# A nanobody against the poxvirus protein OPG175

The starting design was a 121-residue nanobody whose three binding loops, CDR1 to CDR3, sat against strands, loops and a helix of OPG175, a Cu-Zn superoxide dismutase-like protein from Chordopoxvirinae. All structures and outcomes here were computed, not measured.

Target: MAVCIIDHDNIRGVIYFEPVHGKDKVLGSVIGLKSGTYSLIIHRYGDISQGCDSIGSPEIFIGNIFVNRYGVAYVYLDTDVNISTIIGKALSISKNDQRLACGVIGISYINEKIIHFLTINENGV

Starting nanobody: QVQLVESGGALVQPGGSLRLSCAASGFTIRTDYMRWYRQAPGKEREWVAGILIIFNLTSYEDSVKGRFTISRDDARNTVYLQMNSLKPEDTAVYYCAKPPKPYSDDPNEYWGQGTQVTVSS

Predicted starting complex, target first:
Amino acid sequence: MAVCIIDHDNIRGVIYFEPVHGKDKVLGSVIGLKSGTYSLIIHRYGDISQGCDSIGSPEIFIGNIFVNRYGVAYVYLDTDVNISTIIGKALSISKNDQRLACGVIGISYINEKIIHFLTINENGV
Amino acid sequence: QVQLVESGGALVQPGGSLRLSCAASGFTIRTDYMRWYRQAPGKEREWVAGILIIFNLTSYEDSVKGRFTISRDDARNTVYLQMNSLKPEDTAVYYCAKPPKPYSDDPNEYWGQGTQVTVSS
């Protein structure tokens, strides 16, 4: 399992890559963005020494996320990405070819049962 | 039933501090995105701060960043707004809110009654 923490200006997020049978899952949340559609993109380098300017070329388009009128995106996507190959790279949240936020993809200490518990209740009850 | 109750508003001098509370009932805040708004006289209600509690993700309006801190106490089912270095322009009625979750059967947004903060000499 992999995790990316986003902490860029007012943009905060936690994105997990959960291995499952069938298609792997990308799940988490992002807050602090204006409403709209944004792209999750994996980049060549996990180098955030110059913010999002040092993460290199886009390599993998993960999918779109939707930020609602309250400024939150609840991320739940399928992916074909091989999770082991993306460890150490950067994930960006991008719109109109601008990298609005980014973070480094690391190995998560949390197992998938704890993540489902922490993301809680996709049903909203 | 979902209910939010704000408290802690007061008259305070510029440079002072206040801590607002939002006590929630009818749901557990742990899985929610909770927000503070404010409305100054004659102005539109504006977002101030938000917290997605389960991940401890916080975000702030630019004018309050560095001065205000949103936090929670899960055991008391309560969200807080610590306001430091208060300015006259922070004078407003402060509201907490629970926006609807996506894919929830409950599409409603819930608001508290508000608590008055006045920053004045």

Numbering runs sequentially along each chain, not by an antibody scheme. In CDR2, Leu52, Ile54, Phe55 and Leu57 covered a largely hydrophobic target surface including Val14, Ile31 and Leu118, while nearby Ser59 and Tyr60 hydrogen-bonded to target Asn10. Binder Tyr33, Arg35, Pro99, Pro100 and Glu109 surrounded target Tyr70.

Each variant was compared with the reference, the best design up to that point.

## 1. Phe55Ser and Pro102Val

The prediction placed Phe55Ser with Pro102Val below the reference, and neither was kept. Binder Phe55 had rested on target Val14, Tyr16 and Leu118, and binder Pro102 on target Tyr74. The variant had no reliable pose, so its contacts were unknown. A small, polar serine would plausibly leave the hydrophobic patch uncovered, though the valine may also have contributed.

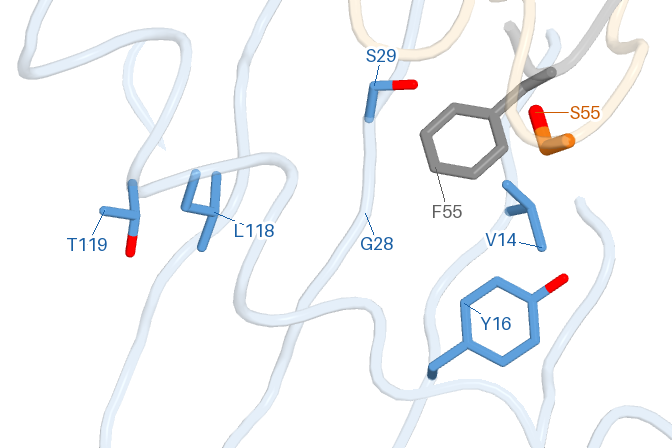
Phe55Ser, with the old side chain in gray, the new in orange, and target residues including Val14, Tyr16 and Leu118 in blue. Dashes in these pictures mark polar contacts in a single prediction; some don't hold up in repeat predictions, and the text doesn't count them.

## 2. Leu52His and Tyr103Asp

Per the model, Leu52His with Tyr103Asp probably lowered affinity, so the reference stayed. Binder Leu52 had packed against target Ser29 and Ile31, whereas binder Tyr103 only grazed target Asn123. The new arrangement was uncertain. Polar histidine may have suited the isoleucine less well than leucine did, but its effect could not be separated from the aspartate's.

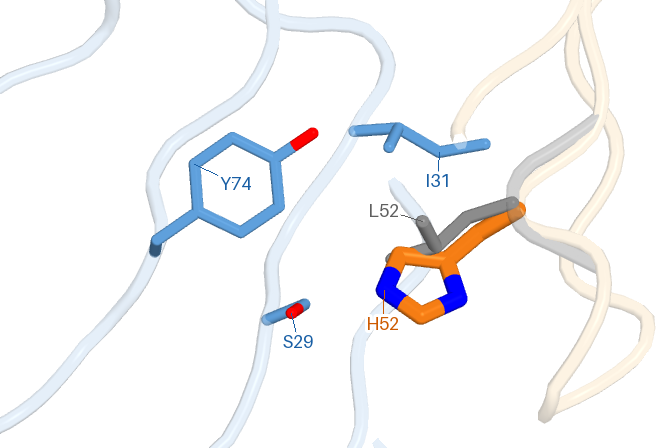
Leu52His, overlaid on the earlier pose, near target Ser29, Ile31 and Tyr74.

## 3. Tyr33Ala and Tyr103Thr

Predicted binding moved downward after Tyr33Ala and Tyr103Thr, and both were dropped. In CDR1, Tyr33 had spanned target Ile31, Tyr70 and Val72, while binder Tyr103 made little contact. No dependable pose emerged. Alanine's methyl group cannot fill the space of an aromatic ring, making lost packing a reasonable explanation.

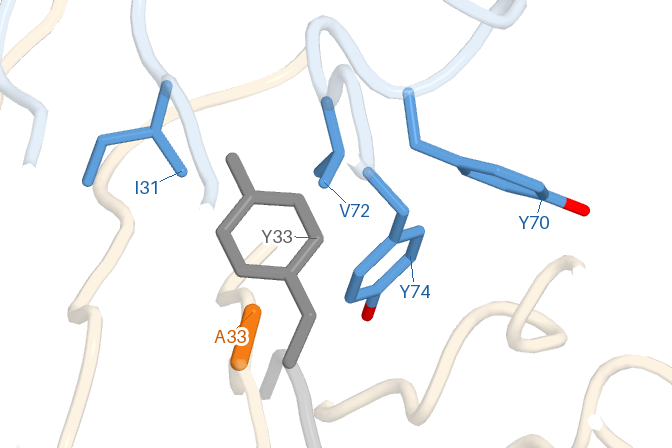
Tyr33Ala beside target Ile31, Tyr70, Val72 and Tyr74.

## 4. Thr31Gln and Ser59Gln

Engineered into the reference, Thr31Gln and Ser59Gln loosened predicted binding and were not retained. Binder Thr31 had only brushed target Ile120, but binder Ser59 had hydrogen-bonded to the backbone of target Asn10 and touched target Ile31. The variant could not be placed with confidence. Glutamine also forms hydrogen bonds, but may have been too long for the serine's site.

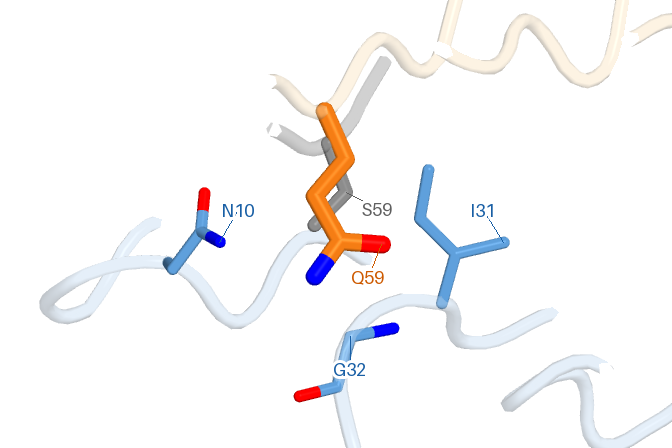
Ser59Gln near target Asn10, Ile31 and Gly32.

## 5. Lys101Gly and Pro107Asn

After Lys101Gly and Pro107Asn, predicted affinity was higher, and this variant became the reference. Neither CDR3 position held a steady target contact before or after, so direct contacts did not explain the gain. Elsewhere, binder Tyr103 began packing against target Glu122. Adding glycine and removing proline both free the backbone, which perhaps let the loop settle differently.

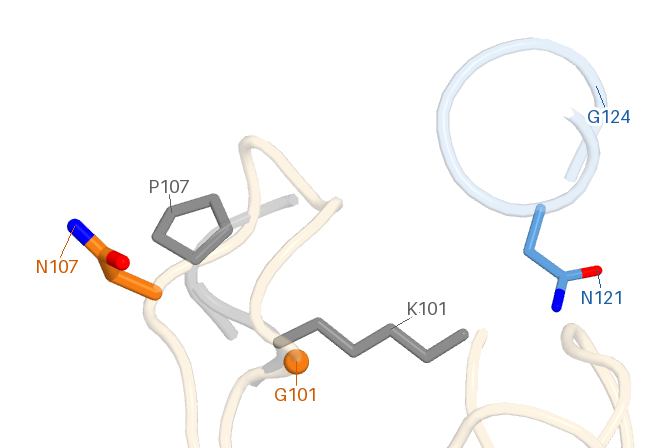
Lys101Gly and Pro107Asn with target Asn121 and Gly124.

## 6. Arg30Ser and Ile54Val

The model ranked Arg30Ser with Ile54Val below the reference, which remained in place. Binder Arg30 had lain against target Phe117 and Asn121, whereas serine made no lasting contact. Binder Ile54 had touched both Phe117 and Leu118 on the target helix, but valine, one carbon smaller, reached only Phe117. Both mutations thinned the packing in this region, and either could account for the decline.

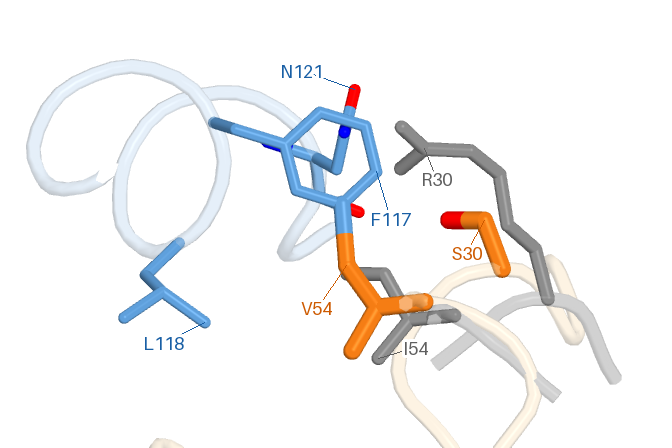
Ile54Val and Arg30Ser near target Phe117, Leu118 and Asn121.

## 7. Thr58Lys, Pro100Lys and Tyr103Gly

Per the model, Thr58Lys, Pro100Lys and Tyr103Gly together probably lowered affinity greatly, and all were discarded. Binder Thr58 had skimmed target Arg12 and Ile31, while binder Pro100 and Tyr103 had rested on target Tyr70 and Glu122, respectively. No trustworthy pose resulted. Possible causes included removing two packing rings from CDR3 and bringing a positive charge near the target arginine.

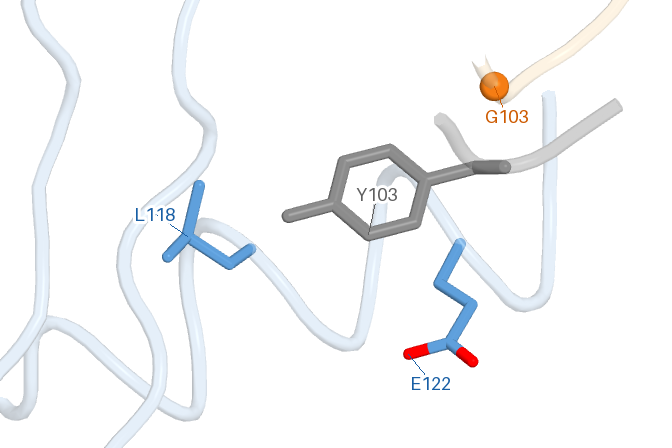
Tyr103Gly, overlaid on the earlier pose, with target Leu118 and Glu122.

## 8. Thr58Met, Pro99Ala and Pro102Gly

With Thr58Met, Pro99Ala and Pro102Gly, predicted binding moved sharply upward, giving a new reference. Binder Met58, like the threonine, scarcely reached target Arg12 and Ile31. Binder Ala99 preserved the contact with target Tyr70, and binder Gly102 gave up most of the packing on target Tyr74.

The larger change involved the unmutated binder Tyr103. It left target Glu122, packed against target Tyr74, and hydrogen-bonded to target Ser29 and the backbone of Gly28. Removing two prolines may have let CDR3 seat this tyrosine against the strands, although no mutation was tested alone.

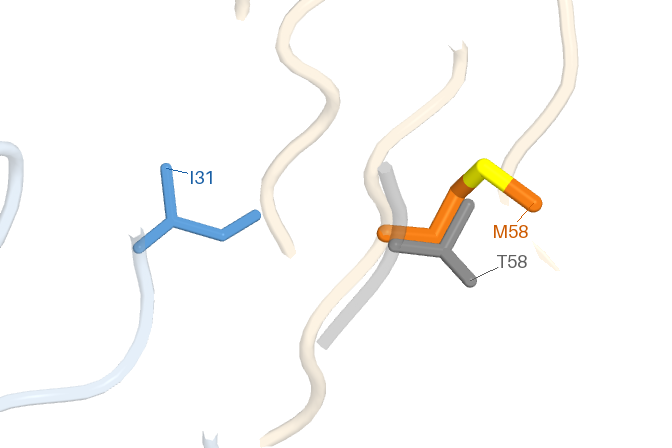
Thr58Met beside target Ile31.

## 9. Tyr33Ile, Phe55Arg and Glu109Asp

Introducing Tyr33Ile, Phe55Arg and Glu109Asp greatly loosened modelled binding, so the reference stood. Binder Tyr33 and Glu109 had both touched target Tyr70, the glutamate also hydrogen-bonding to it. Binder Phe55 had covered target Val14, Tyr16, Gly28, Ser29 and Leu118. The new pose was unresolved, but arginine would bring charge to a mostly nonpolar patch, and the two shorter side chains might fall short of the target tyrosine.

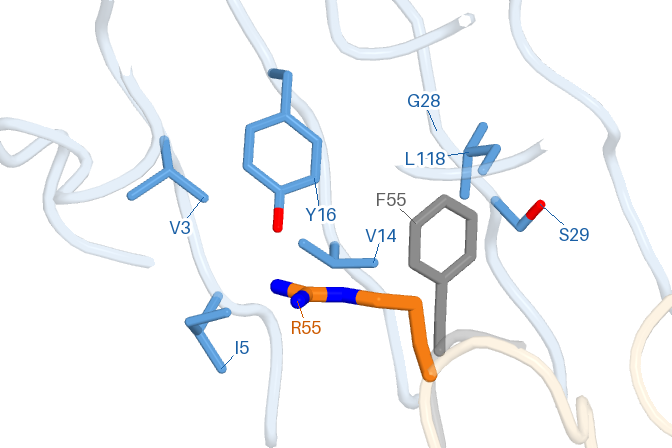
Phe55Arg, overlaid on the earlier pose, among target residues including Val14, Tyr16 and Leu118.

## 10. Ile54Arg, Tyr103Phe and Glu109Arg

After Ile54Arg, Tyr103Phe and Glu109Arg, computed affinity was far lower, and none was kept. Without a reliable pose, each was suspect. Phenylalanine lacks the hydroxyl with which binder Tyr103 presumably bonded to target Gly28 and Ser29. One arginine replaced binder Ile54's hydrophobic contact with target Leu118, and the other reversed the charge of binder Glu109 beside target Tyr70.

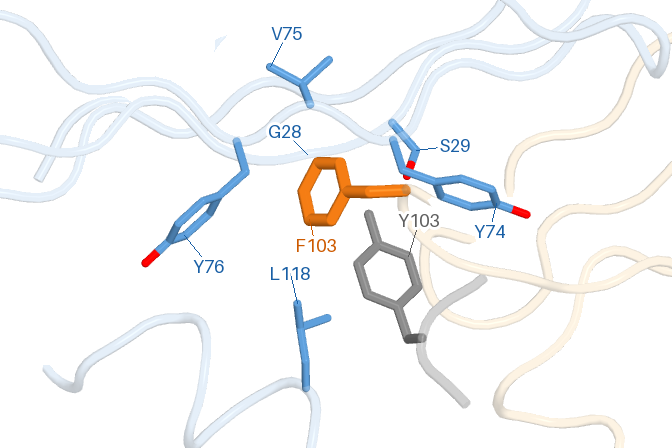
Tyr103Phe, overlaid on the earlier pose, near target Gly28, Ser29, Tyr74 and Leu118.

## 11. Ser59Gly, Pro100Ala and Glu109Met

The prediction put Ser59Gly, Pro100Ala and Glu109Met far below the reference, and they were set aside. Binder Ser59 had hydrogen-bonded to target Asn10, while binder Pro100 and Glu109 had flanked target Tyr70. The variant's contacts could not be established. Glycine and methionine would be poor substitutes for hydrogen-bonding side chains, and alanine offers less surface than proline, so two sites may have weakened at once.

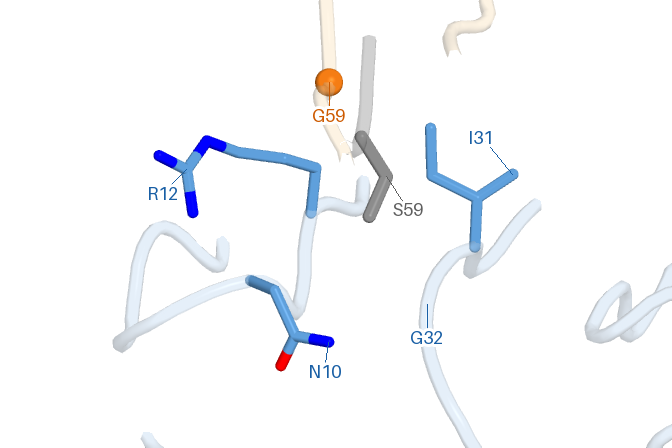
Ser59Gly near target Asn10, Arg12, Ile31 and Gly32.

## 12. Leu52Tyr and Glu109Asp

Per the model, Leu52Tyr with Glu109Asp probably cut affinity steeply, leaving the reference unchanged. Binder Leu52 had fitted against target Ile31 and Tyr74, where a tyrosine might be too bulky. Aspartate kept binder Glu109's charge but perhaps lacked the reach to bond with target Tyr70. There was no convincing pose to check either idea against.

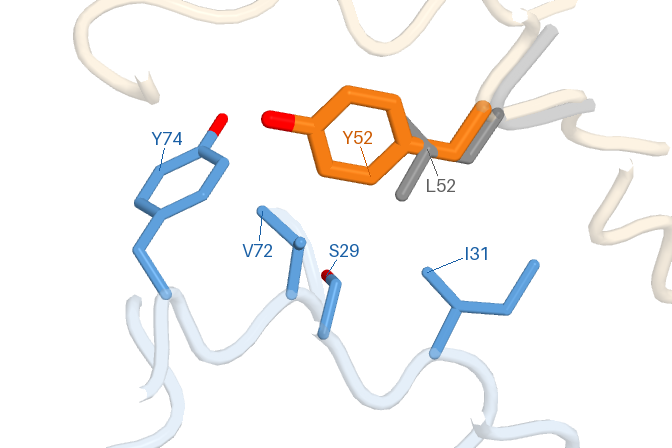
Leu52Tyr beside target Ser29, Ile31, Val72 and Tyr74.

## 13. Leu57Gln, Met58Trp and Tyr103Gln

Modelled binding fell a long way after Leu57Gln, Met58Trp and Tyr103Gln, and none was carried forward. Binder Leu57 had lain across target Arg12, Gly13, Val14, Ser29 and Ile31, while binder Met58 was peripheral. Binder Tyr103 had combined its hydrogen bonds with packing on target Tyr74 and Leu118. The pose became uncertain. The polar glutamines probably sacrificed packing, and tryptophan may have added crowding.

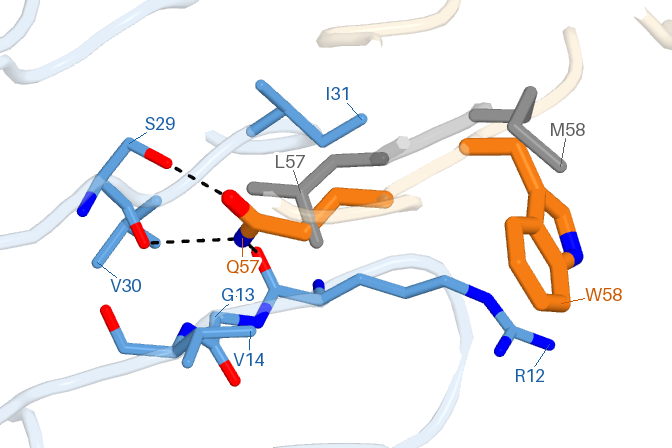
Leu57Gln and Met58Trp with target residues including Arg12, Val14 and Ile31.

## 14. Leu52Tyr and Pro100Trp

Built into the reference, Leu52Tyr and Pro100Trp greatly weakened predicted binding and were rejected. Large aromatics replaced compact residues that had touched target Ile31 and Tyr74, and target Tyr70, respectively. No clear pose was found. Both variants containing Leu52Tyr fared much worse, which suggested limited room there, though each carried a second mutation at the interface.

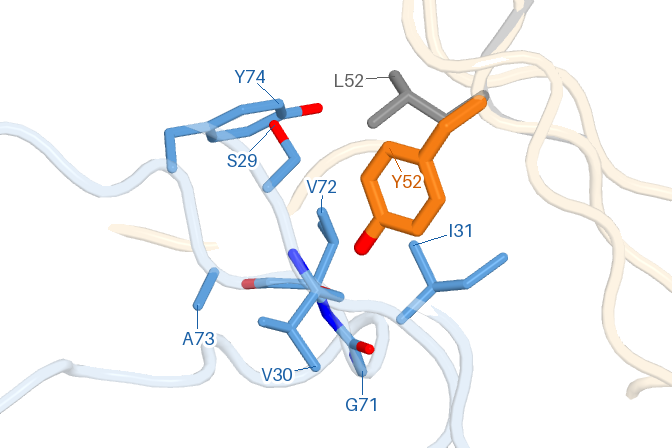
Leu52Tyr, overlaid on the earlier pose, near target Ser29, Ile31, Val72 and Tyr74.

## 15. Asp32Ala and Arg35Leu

After Asp32Ala and Arg35Leu, predicted affinity was higher, and both were kept. Binder position 32 had no steady target contact in either form. Binder Leu35 lost arginine's hydrogen bond to the backbone of target Tyr70 but still packed against that residue, now joined by framework Tyr37.

Framework Asp62 and Lys65 gained hydrogen bonds to target Asn10, while binder Ser59 kept only its bond to that residue's backbone. A less polar setting for the target tyrosine, together with the new framework contacts, may have outweighed the losses.

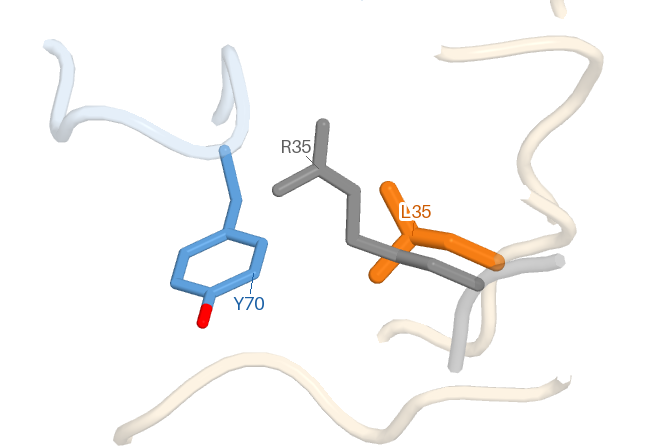
Arg35Leu beside target Tyr70.

## The resulting design

Variant 15 was the best overall, predicted to bind far better than the start. It carried Asp32Ala, Arg35Leu, Thr58Met, Pro99Ala, Lys101Gly, Pro102Gly and Pro107Asn.

Final nanobody: QVQLVESGGALVQPGGSLRLSCAASGFTIRTAYMLWYRQAPGKEREWVAGILIIFNLMSYEDSVKGRFTISRDDARNTVYLQMNSLKPEDTAVYYCAKAPGGYSDDNNEYWGQGTQVTVSS

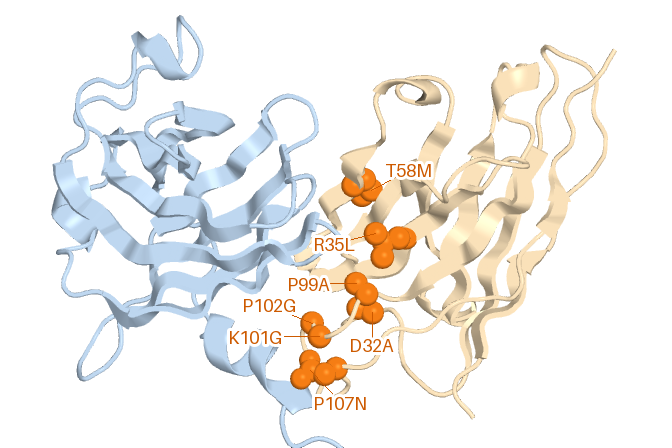
The final complex, with the target pale blue, the binder pale orange, and side chains that differ from the start as orange spheres.

## What this target wants from a binder

Because mutations always came in groups, preferences at single positions remain inferences. The predictions favored hydrophobic cover for the target's strands and helix: aromatic rings at binder positions 33 and 55, leucines at 52 and 57, and isoleucine at 54. Around target Tyr70, they favored aliphatic binder residues at 35, 99 and 100, supported by framework Tyr37 and Trp111. Binder Glu109 hydrogen-bonded to that tyrosine and, in the final design, formed a salt bridge with target Arg69.

They also favored a CDR3 with fewer prolines and more glycines, in which Tyr103 both packed and hydrogen-bonded against the strands. At target Asn10, they favored a small polar Ser59 on the binder, aided by framework Tyr60, Asp62 and Lys65.

The predictions argued against charged or strongly polar replacements in the hydrophobic CDR2 positions, extra bulk at binder positions 52 and 100, trimming the side chains that reached the target helix, and replacing binder Ser59, Tyr103 or Glu109.